# Mutants of a minibinder against a DUF3263 protein

A tryptophan, flanked by a phenylalanine and lying near a group of arginines, marked the site examined on the target, a DUF3263 domain-containing protein from Actinomycetota. All structures and binding outcomes described here were computed predictions, and none was measured.

Target sequence: MTPSDGQARRVITERHQAMLEFERNFWTFDEPKESLIRARFQCSADEYYAELNDLLESPEAMEHDPLVVRRLQRQRLRRRRERLDTGTDAQGGTQR

Starting binder, 65 residues: PSNADEFQEQLLDILGEIPKGAARRKFKEVARKLLEKFPSFSEAEQKIIVKNPRETLKIIIKQSQ

The predicted pose of the binder on its target:
Amino acid sequence: MTPSDGQARRVITERHQAMLEFERNFWTFDEPKESLIRARFQCSADEYYAELNDLLESPEAMEHDPLVVRRLQRQRLRRRRERLDTGTDAQGGTQR
Amino acid sequence: PSNADEFQEQLLDILGEIPKGAARRKFKEVARKLLEKFPSFSEAEQKIIVKNPRETLKIIIKQSQ
Repeated sequence: MTPSDGQARRVITERHQAMLEFERNFWTFDEPKESLIRARFQCSADEYYAELNDLLESPEAMEHDPLVVRRLQRQRLRRRRERLDTGTDAQGGTQR
Repeated sequence: PSNADEFQEQLLDILGEIPKGAARRKFKEVARKLLEKFPSFSEAEQKIIVKNPRETLKIIIKQSQ
């Protein structure tokens, strides 16, 4: 039987599709994003973002909605750069 | 991907740069209305907007005051 590693490609799940769509439309609602996450995805915001970050590395997600995935990747890189540009990363700031 | 989809992604990029507060709320109001009107623009107009979305938003926000 063929090993599944080279065939681990999965069709994007309904949950992951909903997450990508939510990242396009969350701003149209008045409720806080974190409250919407709890109600719609049955998880904490931290759990949601961890799952979303993993999803952004998925070829299936990129095939499904490249615009959203590319935007979210850019935003993540921007946030990392902003932490570095403010002069204090956690390493520099944790020296006591 | 349509021009409207691309423009919505650009708006979300810009929204993520604005800290919470009055400026962010104002941006959301303007952006939502502009996105609703966006399909009514010609394709040439849509391409101009997508090519320089920040300049377009600056003009529209100024006109809405």

Helix 1 of the binder ran past the target's R24, R71, R74 and R78, while helix 2 lay against the target's W27. Each mutant was made from the running best, initially the starting binder, and compared with it.

## L12K

Lysine replaced L12, a helix 1 residue that lay against the target's R24, F26, W27 and R71 and made a backbone hydrogen bond to its Q75. The calculation disfavored this mutant and gave it no reliable pose. A positive charge was probably unwelcome between aromatic rings and arginines.

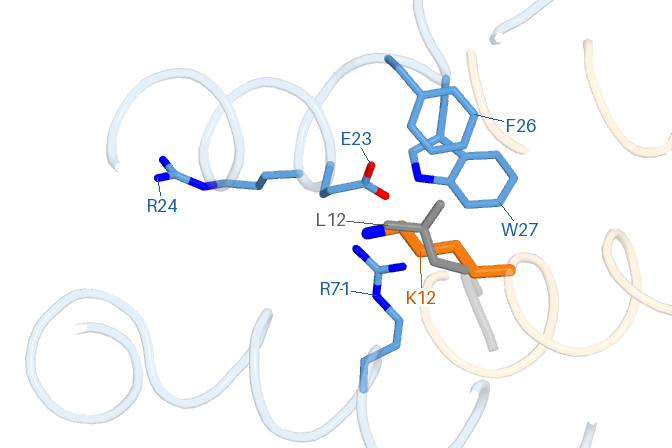
L12K beside target R24, F26, W27 and R71, with the old side chain in gray, the new one in orange and target residues in blue. Dashes in these pictures mark polar contacts in a single prediction; only those that persist from model to model count as bonds in the text.

## E9D and R32K

Both mutations kept the charge but shortened the side chain. E9 in helix 1 had formed salt bridges with target R24 and R71 and touched L67 and V68; R32 in helix 2 had rested on target W27. The pair was disfavored, and its placement was uncertain. Lost reach at either position may have been responsible.

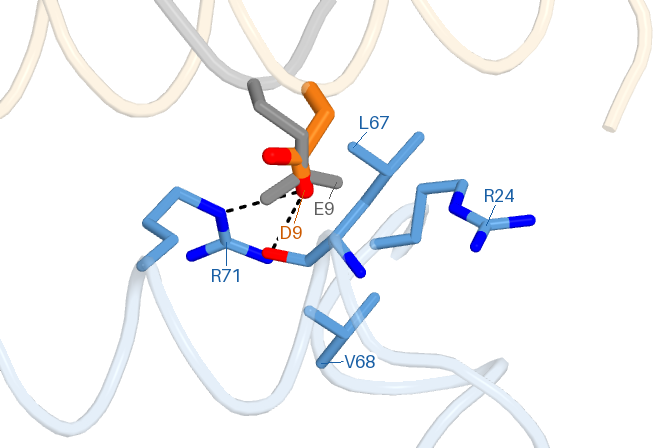
E9D with target R24, L67, V68 and R71.

## L35K

In helix 2, L35, which leaned on the target's W27, became lysine. This mutant was disfavored by the calculation. No dependable complex emerged, perhaps because a charged, flexible chain was a poor cover for the indole ring.

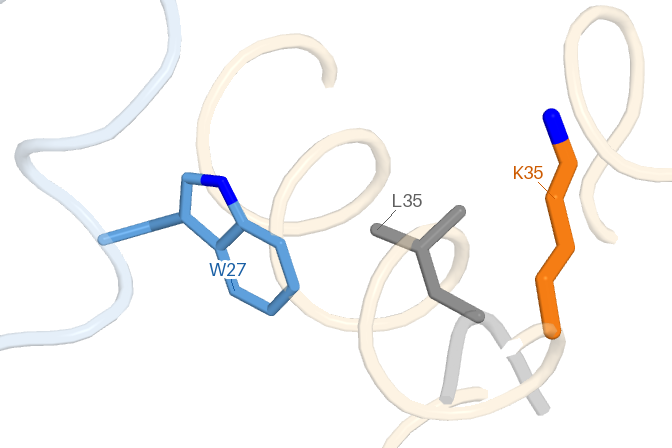
L35K near target W27, with the mutant laid onto the earlier pose.

## L35F

The same leucine, in contact with target W27, was changed to phenylalanine. The calculation strongly favored the mutant, which became the running best. F35 kept the W27 contact, and the binder's R32 gained one with target T28. An aromatic ring plausibly offered the tryptophan a broader packing surface.

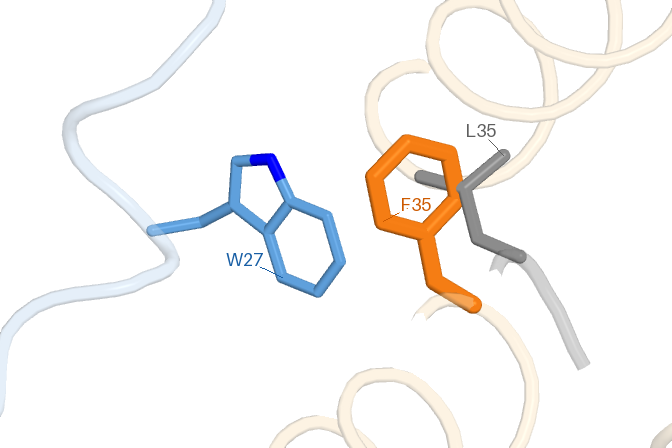
L35F beside target W27.

## L12R and G16E

Arginine replaced L12 among the target's R24, F26, W27 and R71, and glutamate replaced G16, a helix 1 residue that only grazed target R78 and R96. The combination was strongly disfavored and could not be placed with confidence. Repulsion between R12 and the target's arginines was a likely cause, although E16 may have contributed.

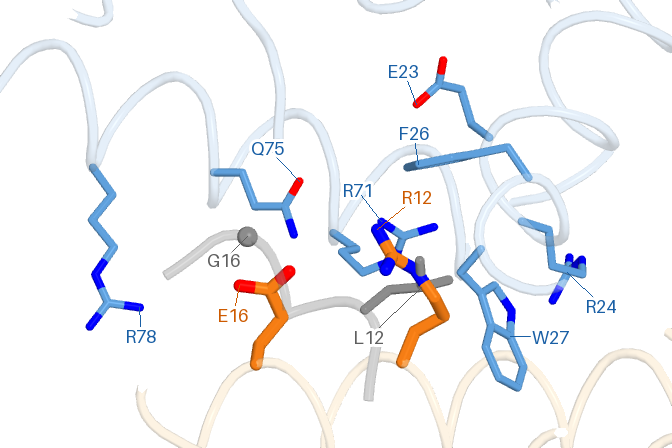
L12R and G16E with target R24, F26, W27, R71 and R78.

## L12F and I18V

L12, seated against target F26, W27 and the adjoining arginines, became phenylalanine, while I18, a loop residue with no consistent target contact, became valine. The calculation disfavored the pair by a wide margin, leaving the binding mode unresolved. The ring may have been too bulky for the leucine's niche, but its effect was not separated from that of I18V.

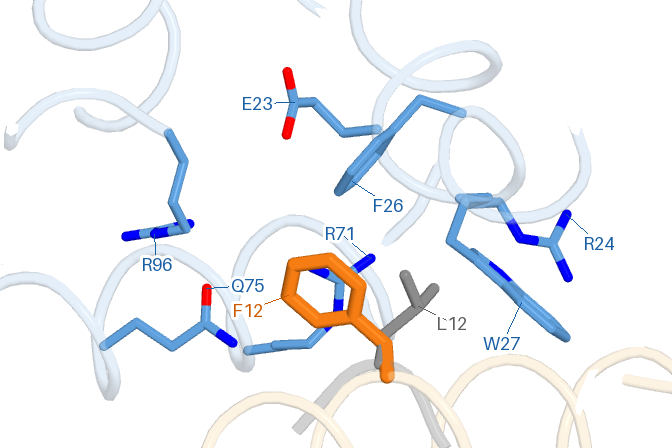
L12F among target R24, F26, W27 and R71.

## E17Q and A31Y

E17 in helix 1, which brushed target R78, became glutamine, and A31 in helix 2, which brushed target W27, became tyrosine. This mutant was strongly disfavored. Q17 and Y31 each packed against the same partner as their predecessor, so the contacts did not explain the result. Crowding near the tryptophan or the loss of a negative charge was a possible cost.

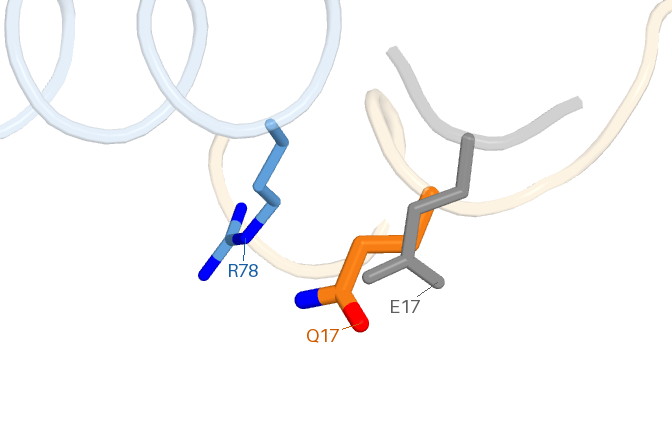
E17Q beside target R78.

## G16S and K28R

Serine replaced G16, at the fringe of target R78 and R96, and arginine replaced K28, which lay on target W27 from helix 2. The mutant was favored by the calculation, and both mutations were carried forward. S16 hydrogen-bonded to target R78. R28 hydrogen-bonded to the target backbone at W27 and F29 and formed a salt bridge with D30, while the binder's R32 lost its W27 contact. Arginine's branched head can engage several acceptors at once, which may have suited this stretch, but either mutation could have supplied the gain.

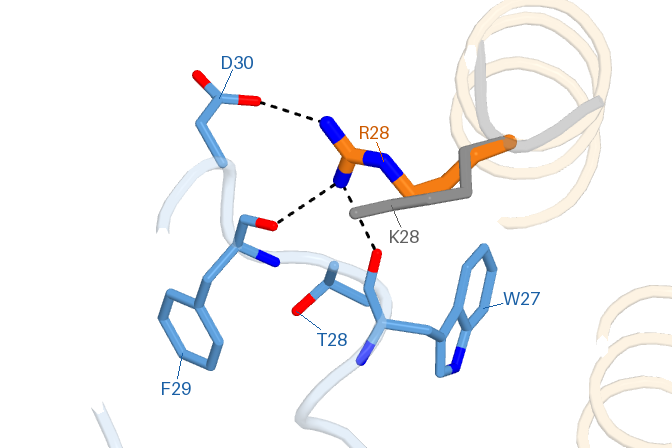
K28R with target W27, T28, F29 and D30.

## F35I

F35, packed against target W27, was exchanged for isoleucine. The calculation strongly disfavored the change. I35 still reached W27, and the binder's R32 regained contact with that residue, but the binder's L11 lost it. A smaller, β-branched side chain apparently could not sustain the same packing around the tryptophan.

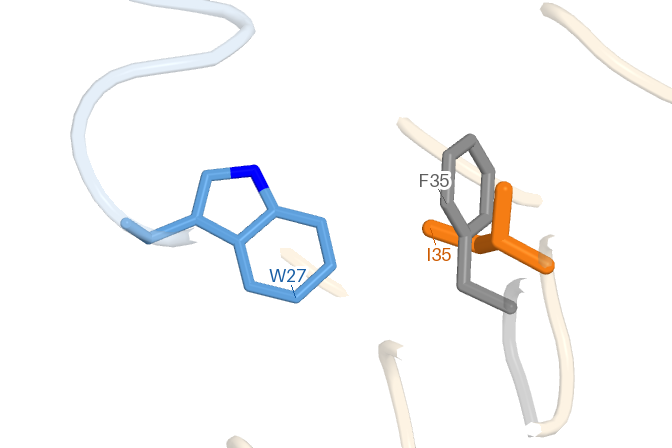
F35I beside target W27.

## A31L and R32G

A31, in marginal contact with target W27, became leucine. Glycine replaced R32, which had touched target T28, hydrogen-bonded to its backbone and formed a salt bridge with target D30. Together the mutations were heavily disfavored. L31 met W27, whereas G32 only skimmed it and kept none of the polar contacts. That loss, a helix loosened by glycine or crowding by L31 could have been the cause.

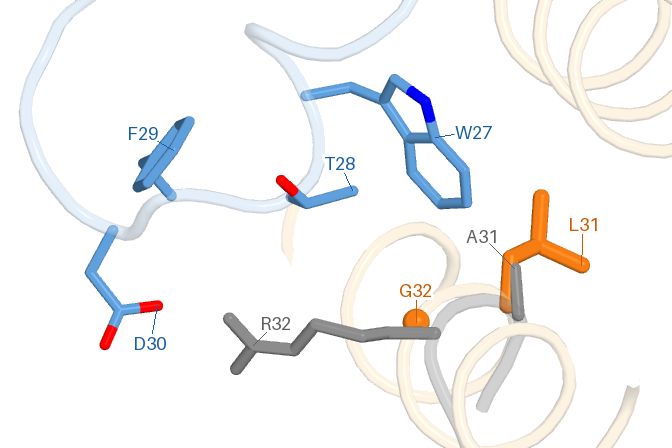
R32G and A31L with target W27, T28, F29 and D30.

## Q8V and E9D

In helix 1, valine replaced Q8, which had hydrogen-bonded to the backbone of target R24 and touched R24 and W27. Aspartate replaced E9, the salt-bridge partner of target R24 and R71. The calculation strongly disfavored this mutant. V8 retained only the W27 contact, D9 paired with target R71 and R74, and the binder's P1 left target L67, although its R32 returned to W27. Both mutated positions had let go of R24, which probably weakened the modelled interface.

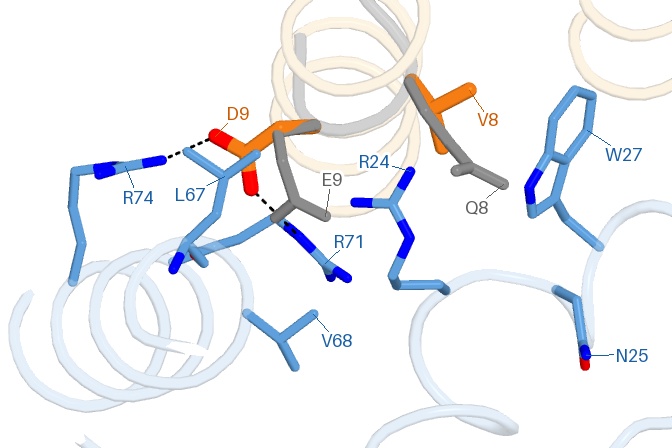
E9D and Q8V with target R24, W27, L67, R71 and R74.

## D13Y and F35L

D13 in helix 1, which touched target R71 and formed a salt bridge with R74, became tyrosine, and F35, on target W27, reverted to leucine. The mutant was strongly disfavored. It adopted a different pose, in which Y13 lay against target Q75, R78, R79 and E82 and hydrogen-bonded to E82, while L35 had no lasting target contact. Leucine had already fared worse than phenylalanine at position 35, so the tyrosine's share of the loss was unclear.

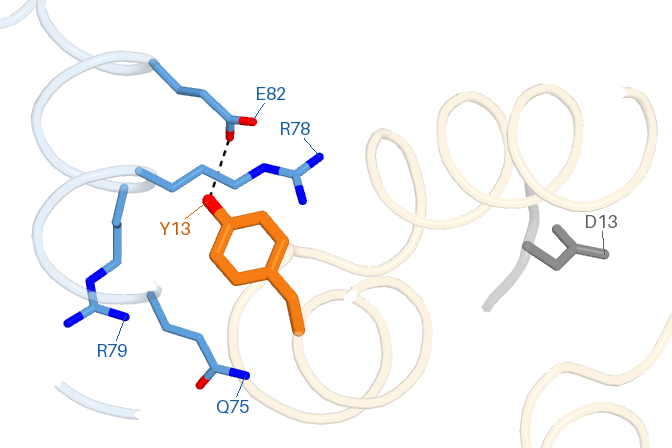
D13Y with target Q75, R78, R79 and E82, the old binder laid onto the new pose.

## L12M and R32M

Methionine replaced both L12, nestled against target R24, F26, W27 and R71, and R32, the partner of target T28 and D30. The calculation sharply disfavored the pair and yielded no trustworthy pose. Methionine could not reproduce arginine's salt bridge and may also have fitted position 12 less snugly.

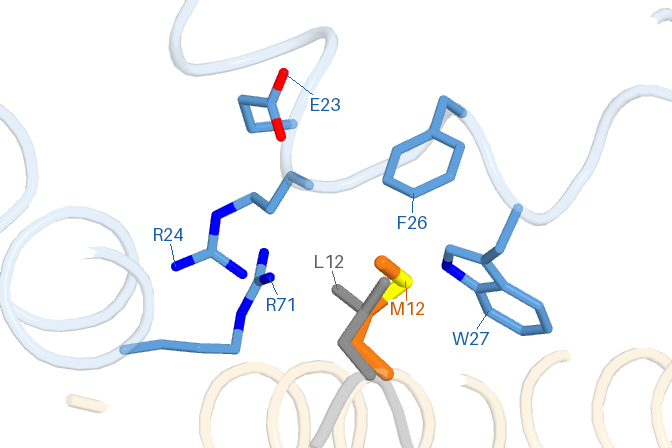
L12M among target R24, F26, W27 and R71.

## L12D

L12 alone was changed to aspartate, in the niche formed by target R24, F26, W27 and R71. The mutation was strongly disfavored, and no convincing complex was obtained. Despite the nearby arginines, this position seemed to need nonpolar packing more than a complementary charge.

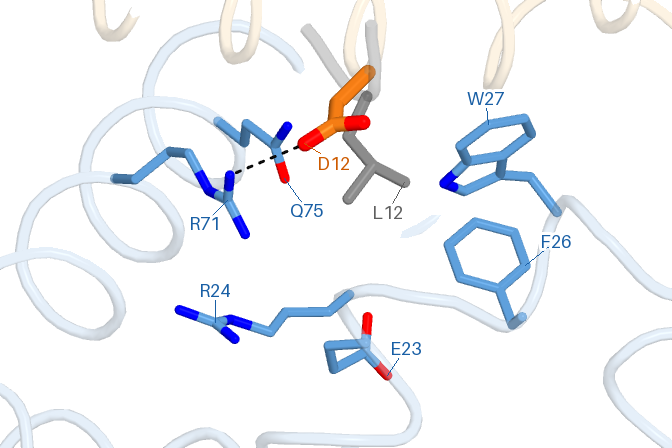
L12D with target R24, F26, W27 and R71.

## Q8E and L15Y

Glutamate replaced Q8, which touched target R24 and W27 and hydrogen-bonded to the R24 backbone; tyrosine replaced L15, a helix 1 residue lying on target W27. The calculation disfavored the combination. E8 formed a salt bridge with R24 and Y15 met target F26, but neither retained W27. The binder's F35 also lost W27, and its R32 lost packing against target T28. The new ion pair probably failed to offset the poorer coverage of the tryptophan.

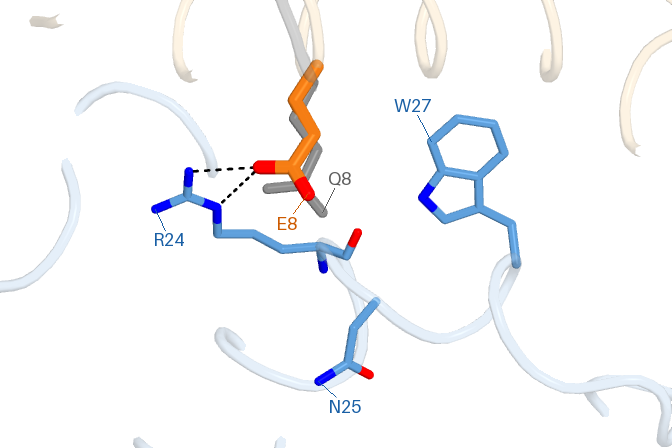
Q8E with target R24, N25 and W27.

## E9N and L11I

E9, salt-bridged to target R24 and R71 and touching L67, became asparagine, and L11, which met target W27 from helix 1, became isoleucine. Strongly favored by the calculation, this mutant became the running best. N9 gave up the salt bridges but packed against target L67 and R71, hydrogen-bonding to R71 and the L67 backbone. I11 stayed on W27, to which the binder's Q8 gained a hydrogen bond. Unlike glutamate or aspartate, asparagine can donate a hydrogen bond to a backbone carbonyl, which may have helped, as may repacking by I11.

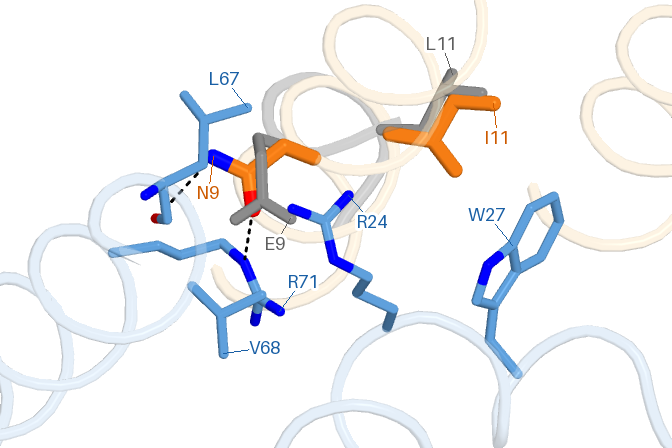
E9N and L11I with target R24, W27, L67, V68 and R71.

## L12I

L12, still against target R24, F26, W27 and R71, was replaced by its isomer isoleucine. The mutant was disfavored. I12 touched the same residues, so the contacts offered no explanation; branching closer to the backbone may have altered the fit.

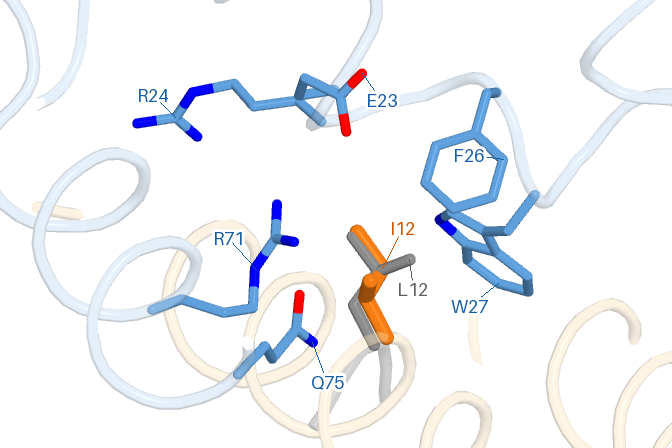
L12I among target R24, F26, W27 and R71.

## The design with E9N, L11I, G16S, K28R and L35F

The best design overall combined L35F, G16S, K28R, E9N and L11I. The calculation strongly favored it over the starting binder, and its interface was predicted with confidence.

Final sequence: PSNADEFQNQILDILSEIPKGAARRKFREVARKLFEKFPSFSEAEQKIIVKNPRETLKIIIKQSQ

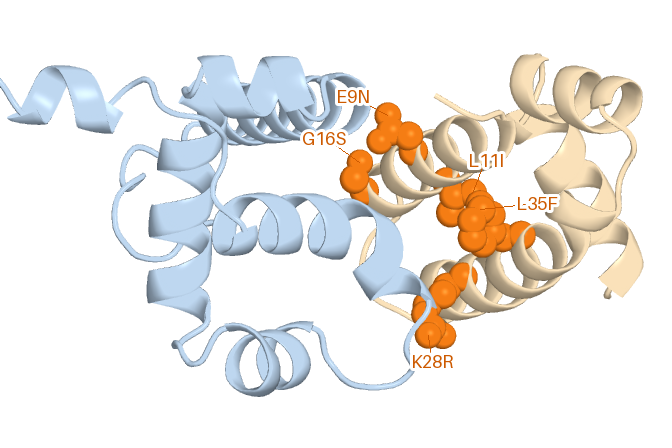
The final complex, with the target in pale blue, the binder in pale orange and side chains that differ from the start as orange spheres.

The predictions favored a binder that enclosed the target's W27 in nonpolar side chains: I11, L12 and L15 from helix 1, and A31 and F35 from helix 2. The clearest evidence concerned positions 12 and 35, each mutated in isolation. Position 12 preferred leucine, and every mutant that replaced it was disfavored. Position 35 preferred an aromatic ring to leucine, isoleucine or lysine.

Around this core, the predictions favored polar groups that reached the target's backbone as well as its side chains, although this evidence came from paired mutations. The amides of binder Q8 and N9 hydrogen-bonded to target W27 and to L67 and R71, respectively. Binder R28 and R32 engaged the target backbone from W27 to F29 and paired with D30, and binder S16 met target R78. The acidic D5, never varied, and D13 paired with target R24 and R74.

The features to avoid, on these predictions, were charge at position 12, lysine or an aliphatic residue at 35 and, less certainly, bulk at 31 or the loss of the binder's Q8, D13 or R32.